The binder covers a surface of a cyanobacterial histidine phosphatase family protein that is built mostly from loops, with a few helices alongside, and that mixes aromatic side chains with acidic and basic ones. The binder is a nanobody, numbered sequentially along its chain rather than by an antibody scheme. Every structure and outcome here is a computational prediction, with no experimental measurement behind it.

Target: MSQTIWIARHGNRLDFVRPEWFDTADRRYDPPLSKDGFVQAKQLAQRLKGENIRHIFASPFLRTVQTAHAVAEALDLPLKLEWGICEWLNPEWMSTKPETAPLAELVKKYPRIDLNYQSYLVPQYPEAPESVCLNRAAKTASYLAATFSEDILLVGHGATVLGSTMGFIPGVTDFDIRTPLCCLVKLVRENDQWAIPQSGSHWRIALNGDTSHLDEPISSRTTAWSIK

Starting nanobody: QVQLQESGGGLVQAGGSLRLSCAVSGITLRYYNLYWYRQAPGKQRELVAIIETFAGPDYADSAKGRFTISRDNTKNTVYLQMDNLKPEDTAVYYCNAYGYAPNYWGQGTQVTVSS

Here is the predicted structure of the unmutated complex.
């Protein structure tokens, strides 16, 4: 049975709905999901419930943990936190290294977190140019697919959905991949049993930033409707 | 010091075209989500066009098919090509560079479309 790779972006962010959240935030670079973001996470979970996913990996940022934990609950699976698919540590977005919640704090609210899993890759702040983030996400996704032979789900961010996809499909760019909030990318192995053997496996995109599981489709416009 | 400077506005007859430019300094354009907004007198500011760091362009319904957002990362400049202009497009147009926490705005450029 060929392996399927599922890649998702987190649901809507509280700071997109309420930008004043930044005025009182404990961790200004680690916003949680908005109320509608939790609804989207549940819709994503319901969409994936019938799939044969055996391992769930998420960025350790709160919004991706919250999104992935909804899926973990629906699938009755543990959640593995993987820094290799974390947000782009962009020094122009983040004037200092971003702080996220300690693992001990997260596990109290998100008990499906697998405390025995250790990240394959921990990126160094800052990450510039963007290819640094894209490359480490690609390496991480390739590693996880090679290490965990069953179907896997990666829950990340816009940059790391693209970067993870690049780990399987050479030459993919931001013009090729849609990354709306709470979208799904589905990668399947190309059945090339009739082809001349070549190095590596071939993958194809079966779903490209799909949002059909959401009641209201989220576009790039939705991510940009912050105030002012 | 971050600066966004819009230019290219002015008076144009209905059916005409304008190209707005937003010259950006103090940041790396490629690293930001880029937006054009507009505000007509007595109205709320509305989003017109988007180009994100890892997604292609998108447009408000009122702009689709008539407006094109683009960027030139080597010139650190974002553009809005506006074709088939209508009197209801009359507004101050603002360039915005958004990095989630950091959020930079230009001063605006006036576009006036006469009937």
């Amino acid at each position: 049975m060929s392996q399927t790779i599922w890649i998702a972006r987190h649901g809507n962010r509280l700071d997109f709905v309420r930008p004043e959240w930044f005025d009182t935030a404990d961790r200004r670079y680690d916003p949680p999901l908005s109320k509608d973001g939790f609804v989207q996470a549940k819709q994503l979970a319901q969409r994936l419930k019938g799939e044969n996913i055996r391992h769930i990996f998420a960025s350790p940022f709160l919004r991706t943990v919250q999104t992935a934990h909804a899926v973990a609950e629906a699938l009755d699976l543990p959640l593995k936190l993987e820094w290799g698919i974390c947000e782009w540590l962009n020094p122009e977005w983040m004037s200092t290294k971003p702080e996220t919640a300690p693992l001990a704090e997260l596990v109290k609210k998100y008990p499906r977190i697998d405390l025995n899993y250790q990240s394959y890759l921990v990126p160094q702040y800052p990450e510039a140019p963007e290819s640094v983030c894209l490359n480490r996400a690609a390496k991480t996704a390739s590693y996880l697919a090679a290490t965990f032979s069953e179907d896997i789900l990666l829950v990340g961010h816009g940059a790391t959905v693209l970067g993870s996809t690049m780990g399987f499909i050479p030459g993919v760019t931001d013009f090729d991949i849609r990354t709306p909030l709470c979208c799904l990318v589905k990668l399947v192995r190309e059945n090339d049993q009739w082809a001349i053997p070549q190095s590596g496996s071939h993958w194809r995109i079966a779903l490209n930033g799909d949002t059909s599981h959401l009641d209201e489709p989220i576009s790039s416009r939705t991510t940009a409707w912050s105030i002012k | 010091q971050v600066q966004l400077q819009e230019s290219g506005g002015g008076l144009v007859q209905a059916g005409g075209s304008l190209r707005l430019s937003c010259a950006v300094s103090g940041i790396t354009l490629r690293y930001y989500n880029l937006y054009w907004y507009r505000q007509a007198p007595g109205k709320q500011r509305e989003l017109v066009a988007i180009i994100e760091t890892f997604a292609g362009p998108d447009y408000a319904d009122s702009a689709k098919g008539r407006f094109t957002i683009s960027r030139d990362n080597t010139k650190n400049t974002v553009y809005l090509q506006m074709d088939n202009l209508k009197p209801e497009d009359t507004a101050v147009y603002y360039c915005n560079a958004y990095g989630y926490a950091p959020n930079y705005w230009g001063q605006g450029t006036q576009v006036t479309v006469s009937s």

Each round mutates the incumbent, the best design so far, and is judged against it. Mutated residues always belong to the binder, and the partners they touch belong to the target.

The first round makes Glu52→Asp in CDR2, where the glutamate has no stable partner, and Tyr98→Gln in CDR3, where the tyrosine grazes Asp15 and Phe16. The pair is predicted to weaken binding, so the starting design stays. Asp52 finds no partner and Gln98 rests against Phe16, which leaves the loss without a clear explanation.

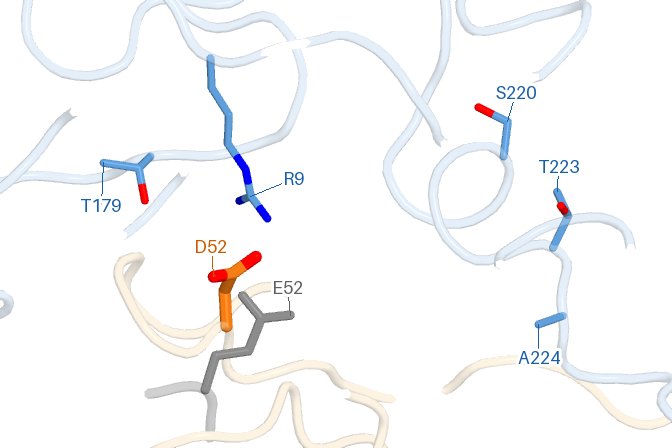
Glu52→Asp is shown with target Arg9, Thr179 and Ser220, with the old side chain gray, the new one orange and target residues blue. The close-ups each come from a single predicted structure, whose polar contacts are dashed; some don't hold up in repeat predictions, and the text doesn't count them.

Next come Ile27→Phe in CDR1 and Gly56→Leu in CDR2, whose original residues brush Glu92 and Asp174, respectively. The change seems to hurt predicted binding and is dropped. Phe27 still only skims Glu92 and Leu56 has no lasting contact, so the added bulk apparently buys nothing.

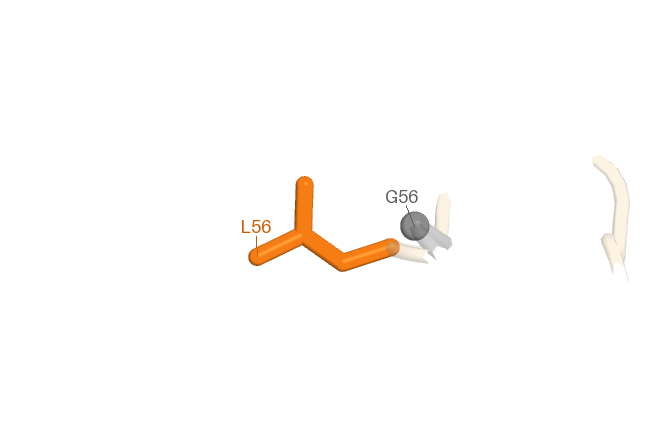
Gly56→Leu is shown with the old binder laid onto the new pose and no target residue close enough to draw.

Round three tries Arg30→Asn and Tyr32→Phe in CDR1. The arginine forms salt bridges with Glu130 and Asp174, and the tyrosine hydrogen-bonds to Glu92. Given these mutations, the binder is predicted to bind worse. Phe32 lies against Glu92 and Trp93, but the salt bridges and hydrogen bonds are gone, suggesting that this acidic patch needs polar partners.

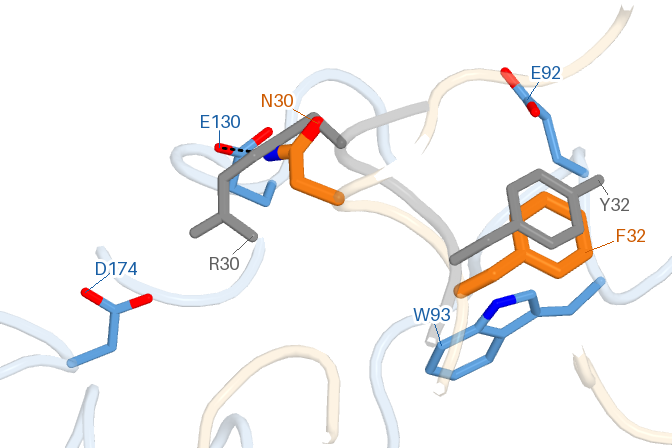
Tyr32→Phe and Arg30→Asn are shown with target Glu92, Trp93, Glu130 and Asp174.

Round four pairs Tyr32→Trp, again at the Glu92 contact, with Asn33→Asp, at a residue with no regular partner. In this variant the predicted hold on the target is stronger, and it becomes the incumbent. Trp32 hydrogen-bonds to Glu92 and also leans on Trp93, while Asp33 stays unpaired. An indole offers both a donor and a broad face, which may explain the gain, though neither mutation is tested alone. The binder's Tyr100 also picks up a hydrogen bond to Arg63.

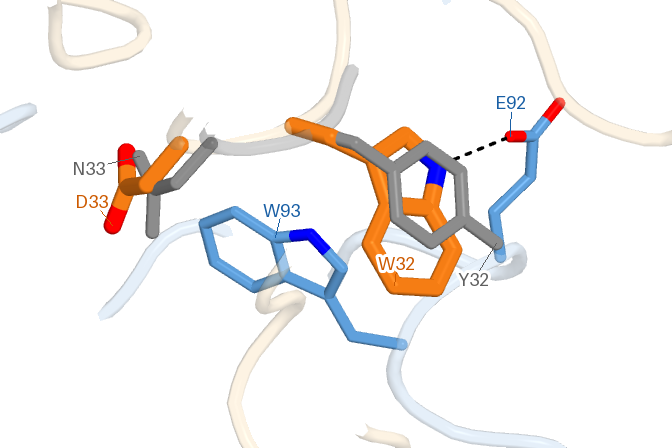
Tyr32→Trp and Asn33→Asp are shown with target Glu92 and Trp93.

Round five combines Thr28→Ser in CDR1 with Tyr100→Phe in CDR3. The threonine hydrogen-bonds to Glu92, and the tyrosine sits among Arg13, Tyr29, Pro31, Trp93 and Met94 while bonding to Arg63. The pair sharply weakens modelled binding. Ser28 keeps its bonds and Phe100 keeps its neighbours, so suspicion falls on the missing hydroxyl that reached Arg63.

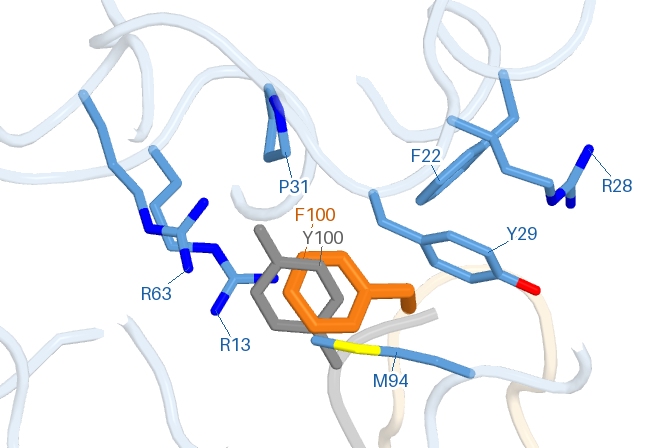
Tyr100→Phe is shown with target Arg13, Tyr29, Pro31 and Arg63.

Tyr100→Phe returns with Glu52→Arg. In the incumbent, Glu52 now forms a salt bridge with Arg9 and a hydrogen bond to Ser220. The change seems to hurt in the model. Arg52 merely brushes Thr223, and the Arg63 bond is lost again. Both losses plausibly matter, although the contacts do not explain why this drop is milder than the last.

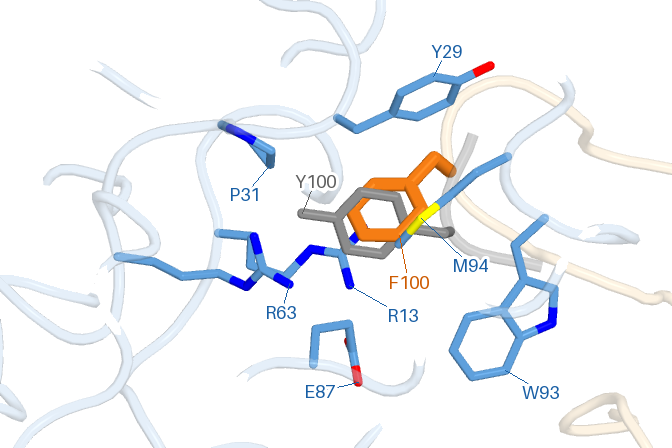
Tyr100→Phe is shown with target Arg63, Glu87, Trp93 and Met94.

Round seven makes Arg30→Ala, at the bridge to Glu130 and Asp174, and Gly56→Val, at the glancing contact with Asp174. So altered, the binder is expected to bind far worse. No reliable complex emerges, so there are no new contacts to read. Lost charge pairing is a reasonable guess, but the valine may contribute.

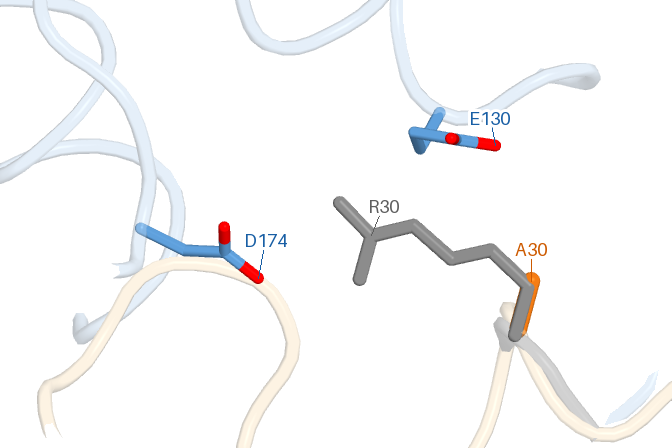
Arg30→Ala is shown with target Glu130 and Asp174, the variant laid onto the incumbent's pose.

Round eight joins Ile51→Val, at a CDR2 residue without steady partners, to Tyr100→Ala, in the pocket beside Arg63. The variant's computed hold is weaker. Val51 remains out of contact and Ala100 retains only Trp93 and Met94, probably because a methyl group cannot fill the space the ring occupied.

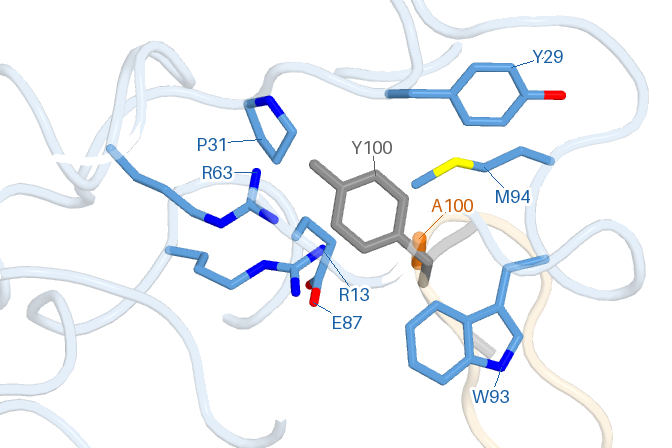
Tyr100→Ala is shown with target Arg13, Tyr29, Arg63, Trp93 and Met94.

Ile50→Thr and Phe54→Ile follow, both in CDR2. Ile50 grazes Ser220, while Phe54 nestles among Trp88, Glu130, Leu134, Gly158, Ala159 and Leu162. These mutations greatly weaken predicted binding. Thr50 still grazes Ser220, but Ile54 no longer reaches Gly158, and the binder's Arg30 loses Asp174. A branched side chain may fit this hollow less well than a flat ring.

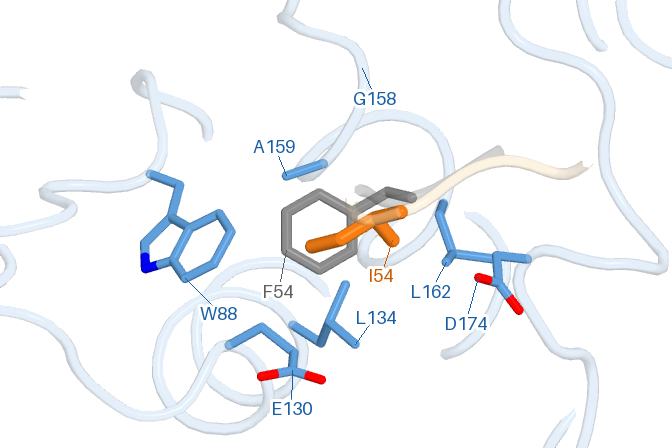
Phe54→Ile is shown with target Trp88, Glu130, Gly158, Ala159 and Leu162.

Round ten makes Tyr98→Trp and Tyr100→Asn. Tyr98 now hydrogen-bonds to Asp15 and lies against Phe16, Arg221 and Trp225, while Tyr100 fills its pocket. The change seems to hurt badly in the prediction. Trp98 gains Arg13 but gives up Asp15 and Arg221. Asn100 bonds to Arg13 but loses Tyr29, Pro31 and Arg63. The new contacts apparently cannot replace what the tyrosines supplied.

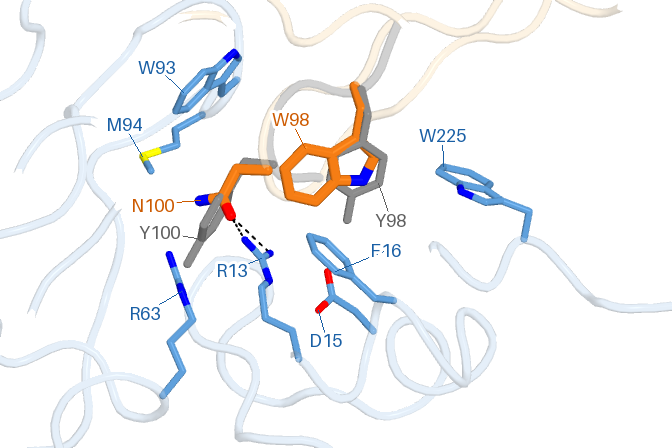
Tyr100→Asn and Tyr98→Trp are shown with target Arg13, Asp15, Phe16, Arg63 and Trp225.

Round eleven takes Ala55→Val, at a CDR2 residue lightly touching Asp174 and Thr179, together with Tyr100→Asp in the Arg63 pocket. With these, the binder is predicted to bind much worse. The model cannot place it with confidence. A short, charged side chain may be ill suited to a pocket that held a ring, though Val55 could share the blame.

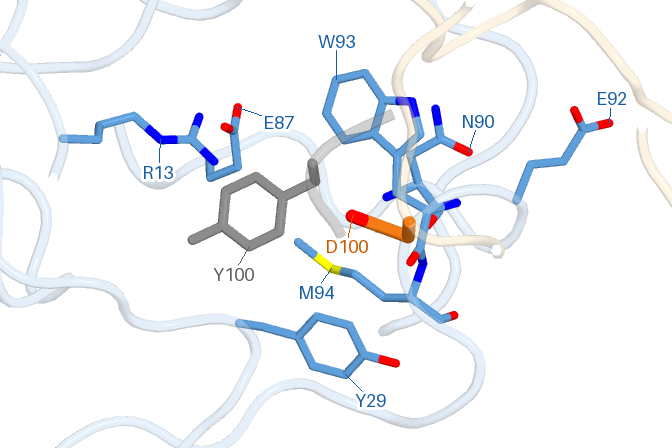
Tyr100→Asp is shown with target Arg13, Tyr29, Glu87 and Trp93, the variant laid onto the incumbent's pose.

Thr53→Leu and Gly56→Ser come next in CDR2, where the threonine rests against Trp88 and the glycine skims Asp174. This variant's predicted hold is far weaker. Leu53 adds Trp93 and Ser56 has no stable partner, which hardly explains the drop. Leucine, valine and serine at 56 have all appeared in losing pairs, so the loop may need glycine's flexibility.

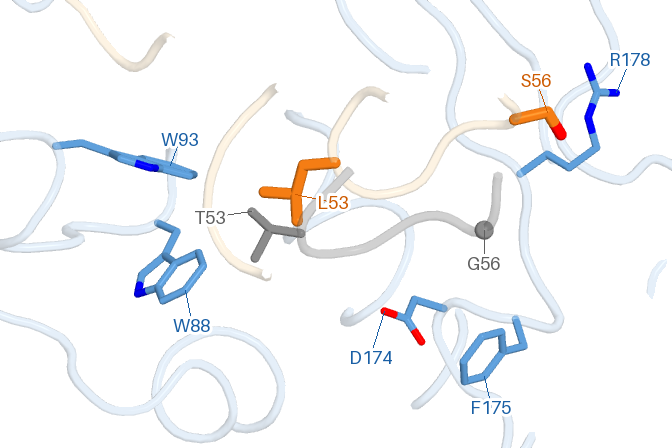
Thr53→Leu and Gly56→Ser are shown with target Trp88, Trp93 and Asp174.

Round thirteen makes Asp58→Asn in CDR2 and Gly99→Met in CDR3, at residues that now just brush Ser219 and Trp93, respectively. The pair strengthens predicted binding and is carried forward. Met99 settles against Trp93, its backbone bonding to Arg13, while Asn58 grazes Ile218. The pose shifts, so that the binder's Tyr35 bonds to Arg221 and its Phe54 pairs backbone to backbone with Thr179. The gain may come from this reseating as much as from either side chain. The binder's Tyr31 lets go of Asn90 and Ala128, as in several losing rounds, so those contacts look dispensable.

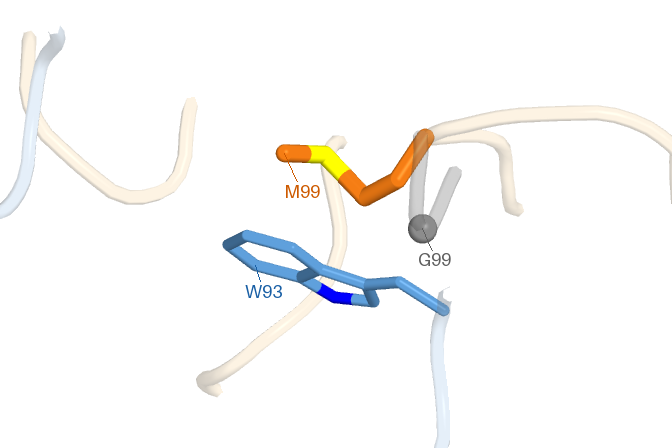
Gly99→Met is shown with target Trp93.

Round fourteen tries Tyr31→Gln in CDR1 and Glu52→Trp. Tyr31 lies against Trp88, Glu92 and Glu130, with a backbone bond to Trp93, and Glu52 now forms a salt bridge with Arg221. The change seems to hurt modelled binding severely. No dependable pose is found, perhaps because an aromatic contact and a charge pair are removed together.

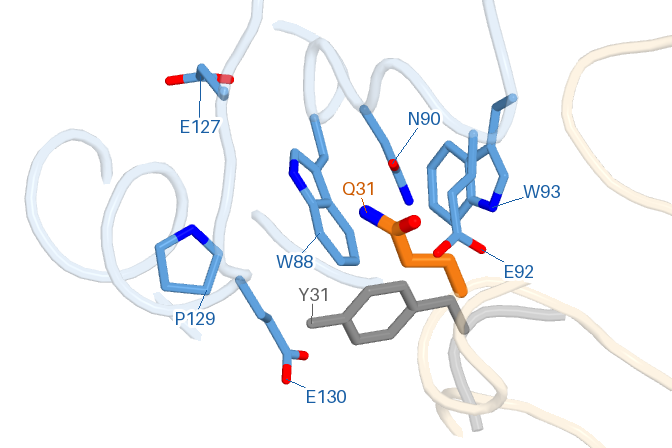
Tyr31→Gln is shown with target Trp88, Glu92, Trp93 and Glu130, the variant laid onto the incumbent's pose.

Ala101→Tyr and Pro102→Trp follow in CDR3. The alanine touches Phe22, and the proline currently has no consistent partner. Given these mutations, the binder is expected to bind far worse. Again the complex cannot be modelled confidently. The large rings may crowd the site, or losing proline may loosen the loop.

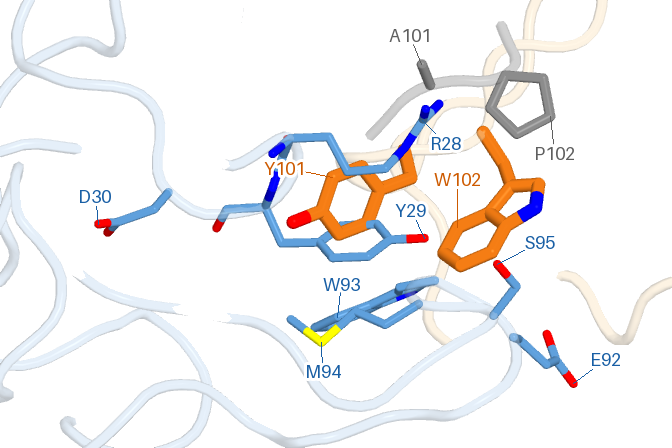
Ala101→Tyr and Pro102→Trp are shown with target Arg28, Tyr29 and Trp93, the variant laid onto the incumbent's pose.

Round sixteen makes Thr53→Ile and Phe54→Tyr. Thr53 now lacks a steady contact, while Phe54 touches Trp93, Gly158 and Ala159 and bonds through its backbone to Thr179. In this variant the predicted hold is stronger, and it becomes the incumbent. Ile53 only brushes Trp88, Trp93 and Asp174. Tyr54 keeps Gly158, Ala159 and the Thr179 pairing, reaches Leu162 and hydrogen-bonds to Glu130. The hydroxyl is a plausible source of the gain, though the isoleucine may share in it.

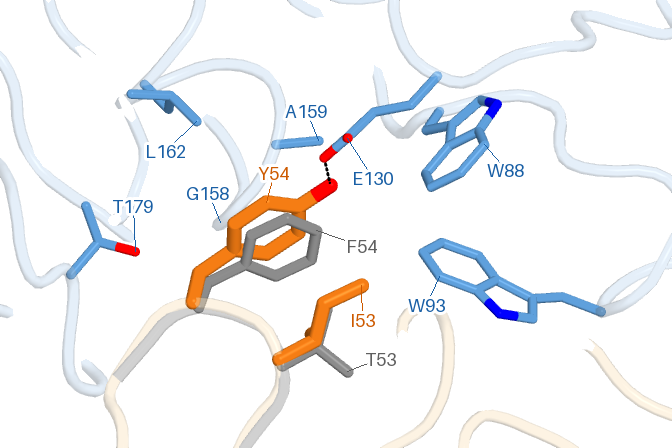
Phe54→Tyr and Thr53→Ile are shown with target Glu130, Gly158, Ala159, Leu162 and Thr179.

This design is the best overall, with a confidently modelled interface and predicted binding far better than at the start. It carries Tyr32→Trp, Asn33→Asp, Thr53→Ile, Phe54→Tyr, Asp58→Asn and Gly99→Met.

Final nanobody: QVQLQESGGGLVQAGGSLRLSCAVSGITLRYWDLYWYRQAPGKQRELVAIIEIYAGPNYADSAKGRFTISRDNTKNTVYLQMDNLKPEDTAVYYCNAYMYAPNYWGQGTQVTVSS

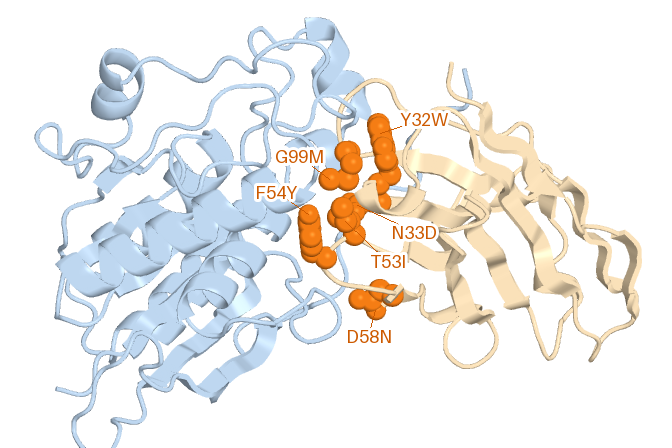
The whole final complex is shown with the target pale blue, the binder pale orange and the side chains that differ from the start as orange spheres.

For this target, the predictions favor aromatic side chains that also offer a hydrogen bond: binder Trp32 at Glu92 and Trp93, Tyr54 at Glu130, Tyr98 at Asp15, and Tyr100 at Arg63 and Glu87. They favor covering the target's tryptophans, with Tyr31 against Trp88 and Met99 against Trp93. They also favor matched charges, with binder Arg30 facing Glu130 and Asp174, Glu52 facing Arg9 and Arg221, and Asp33 joining it at Arg221. Because mutations came in pairs, each preference is an inference. On that footing, the predictions argue against replacing binder Tyr100, neutralizing Arg30, altering Glu52, removing the ring at 31 or 54, giving Gly56 a side chain, or putting large rings at 101 and 102 together.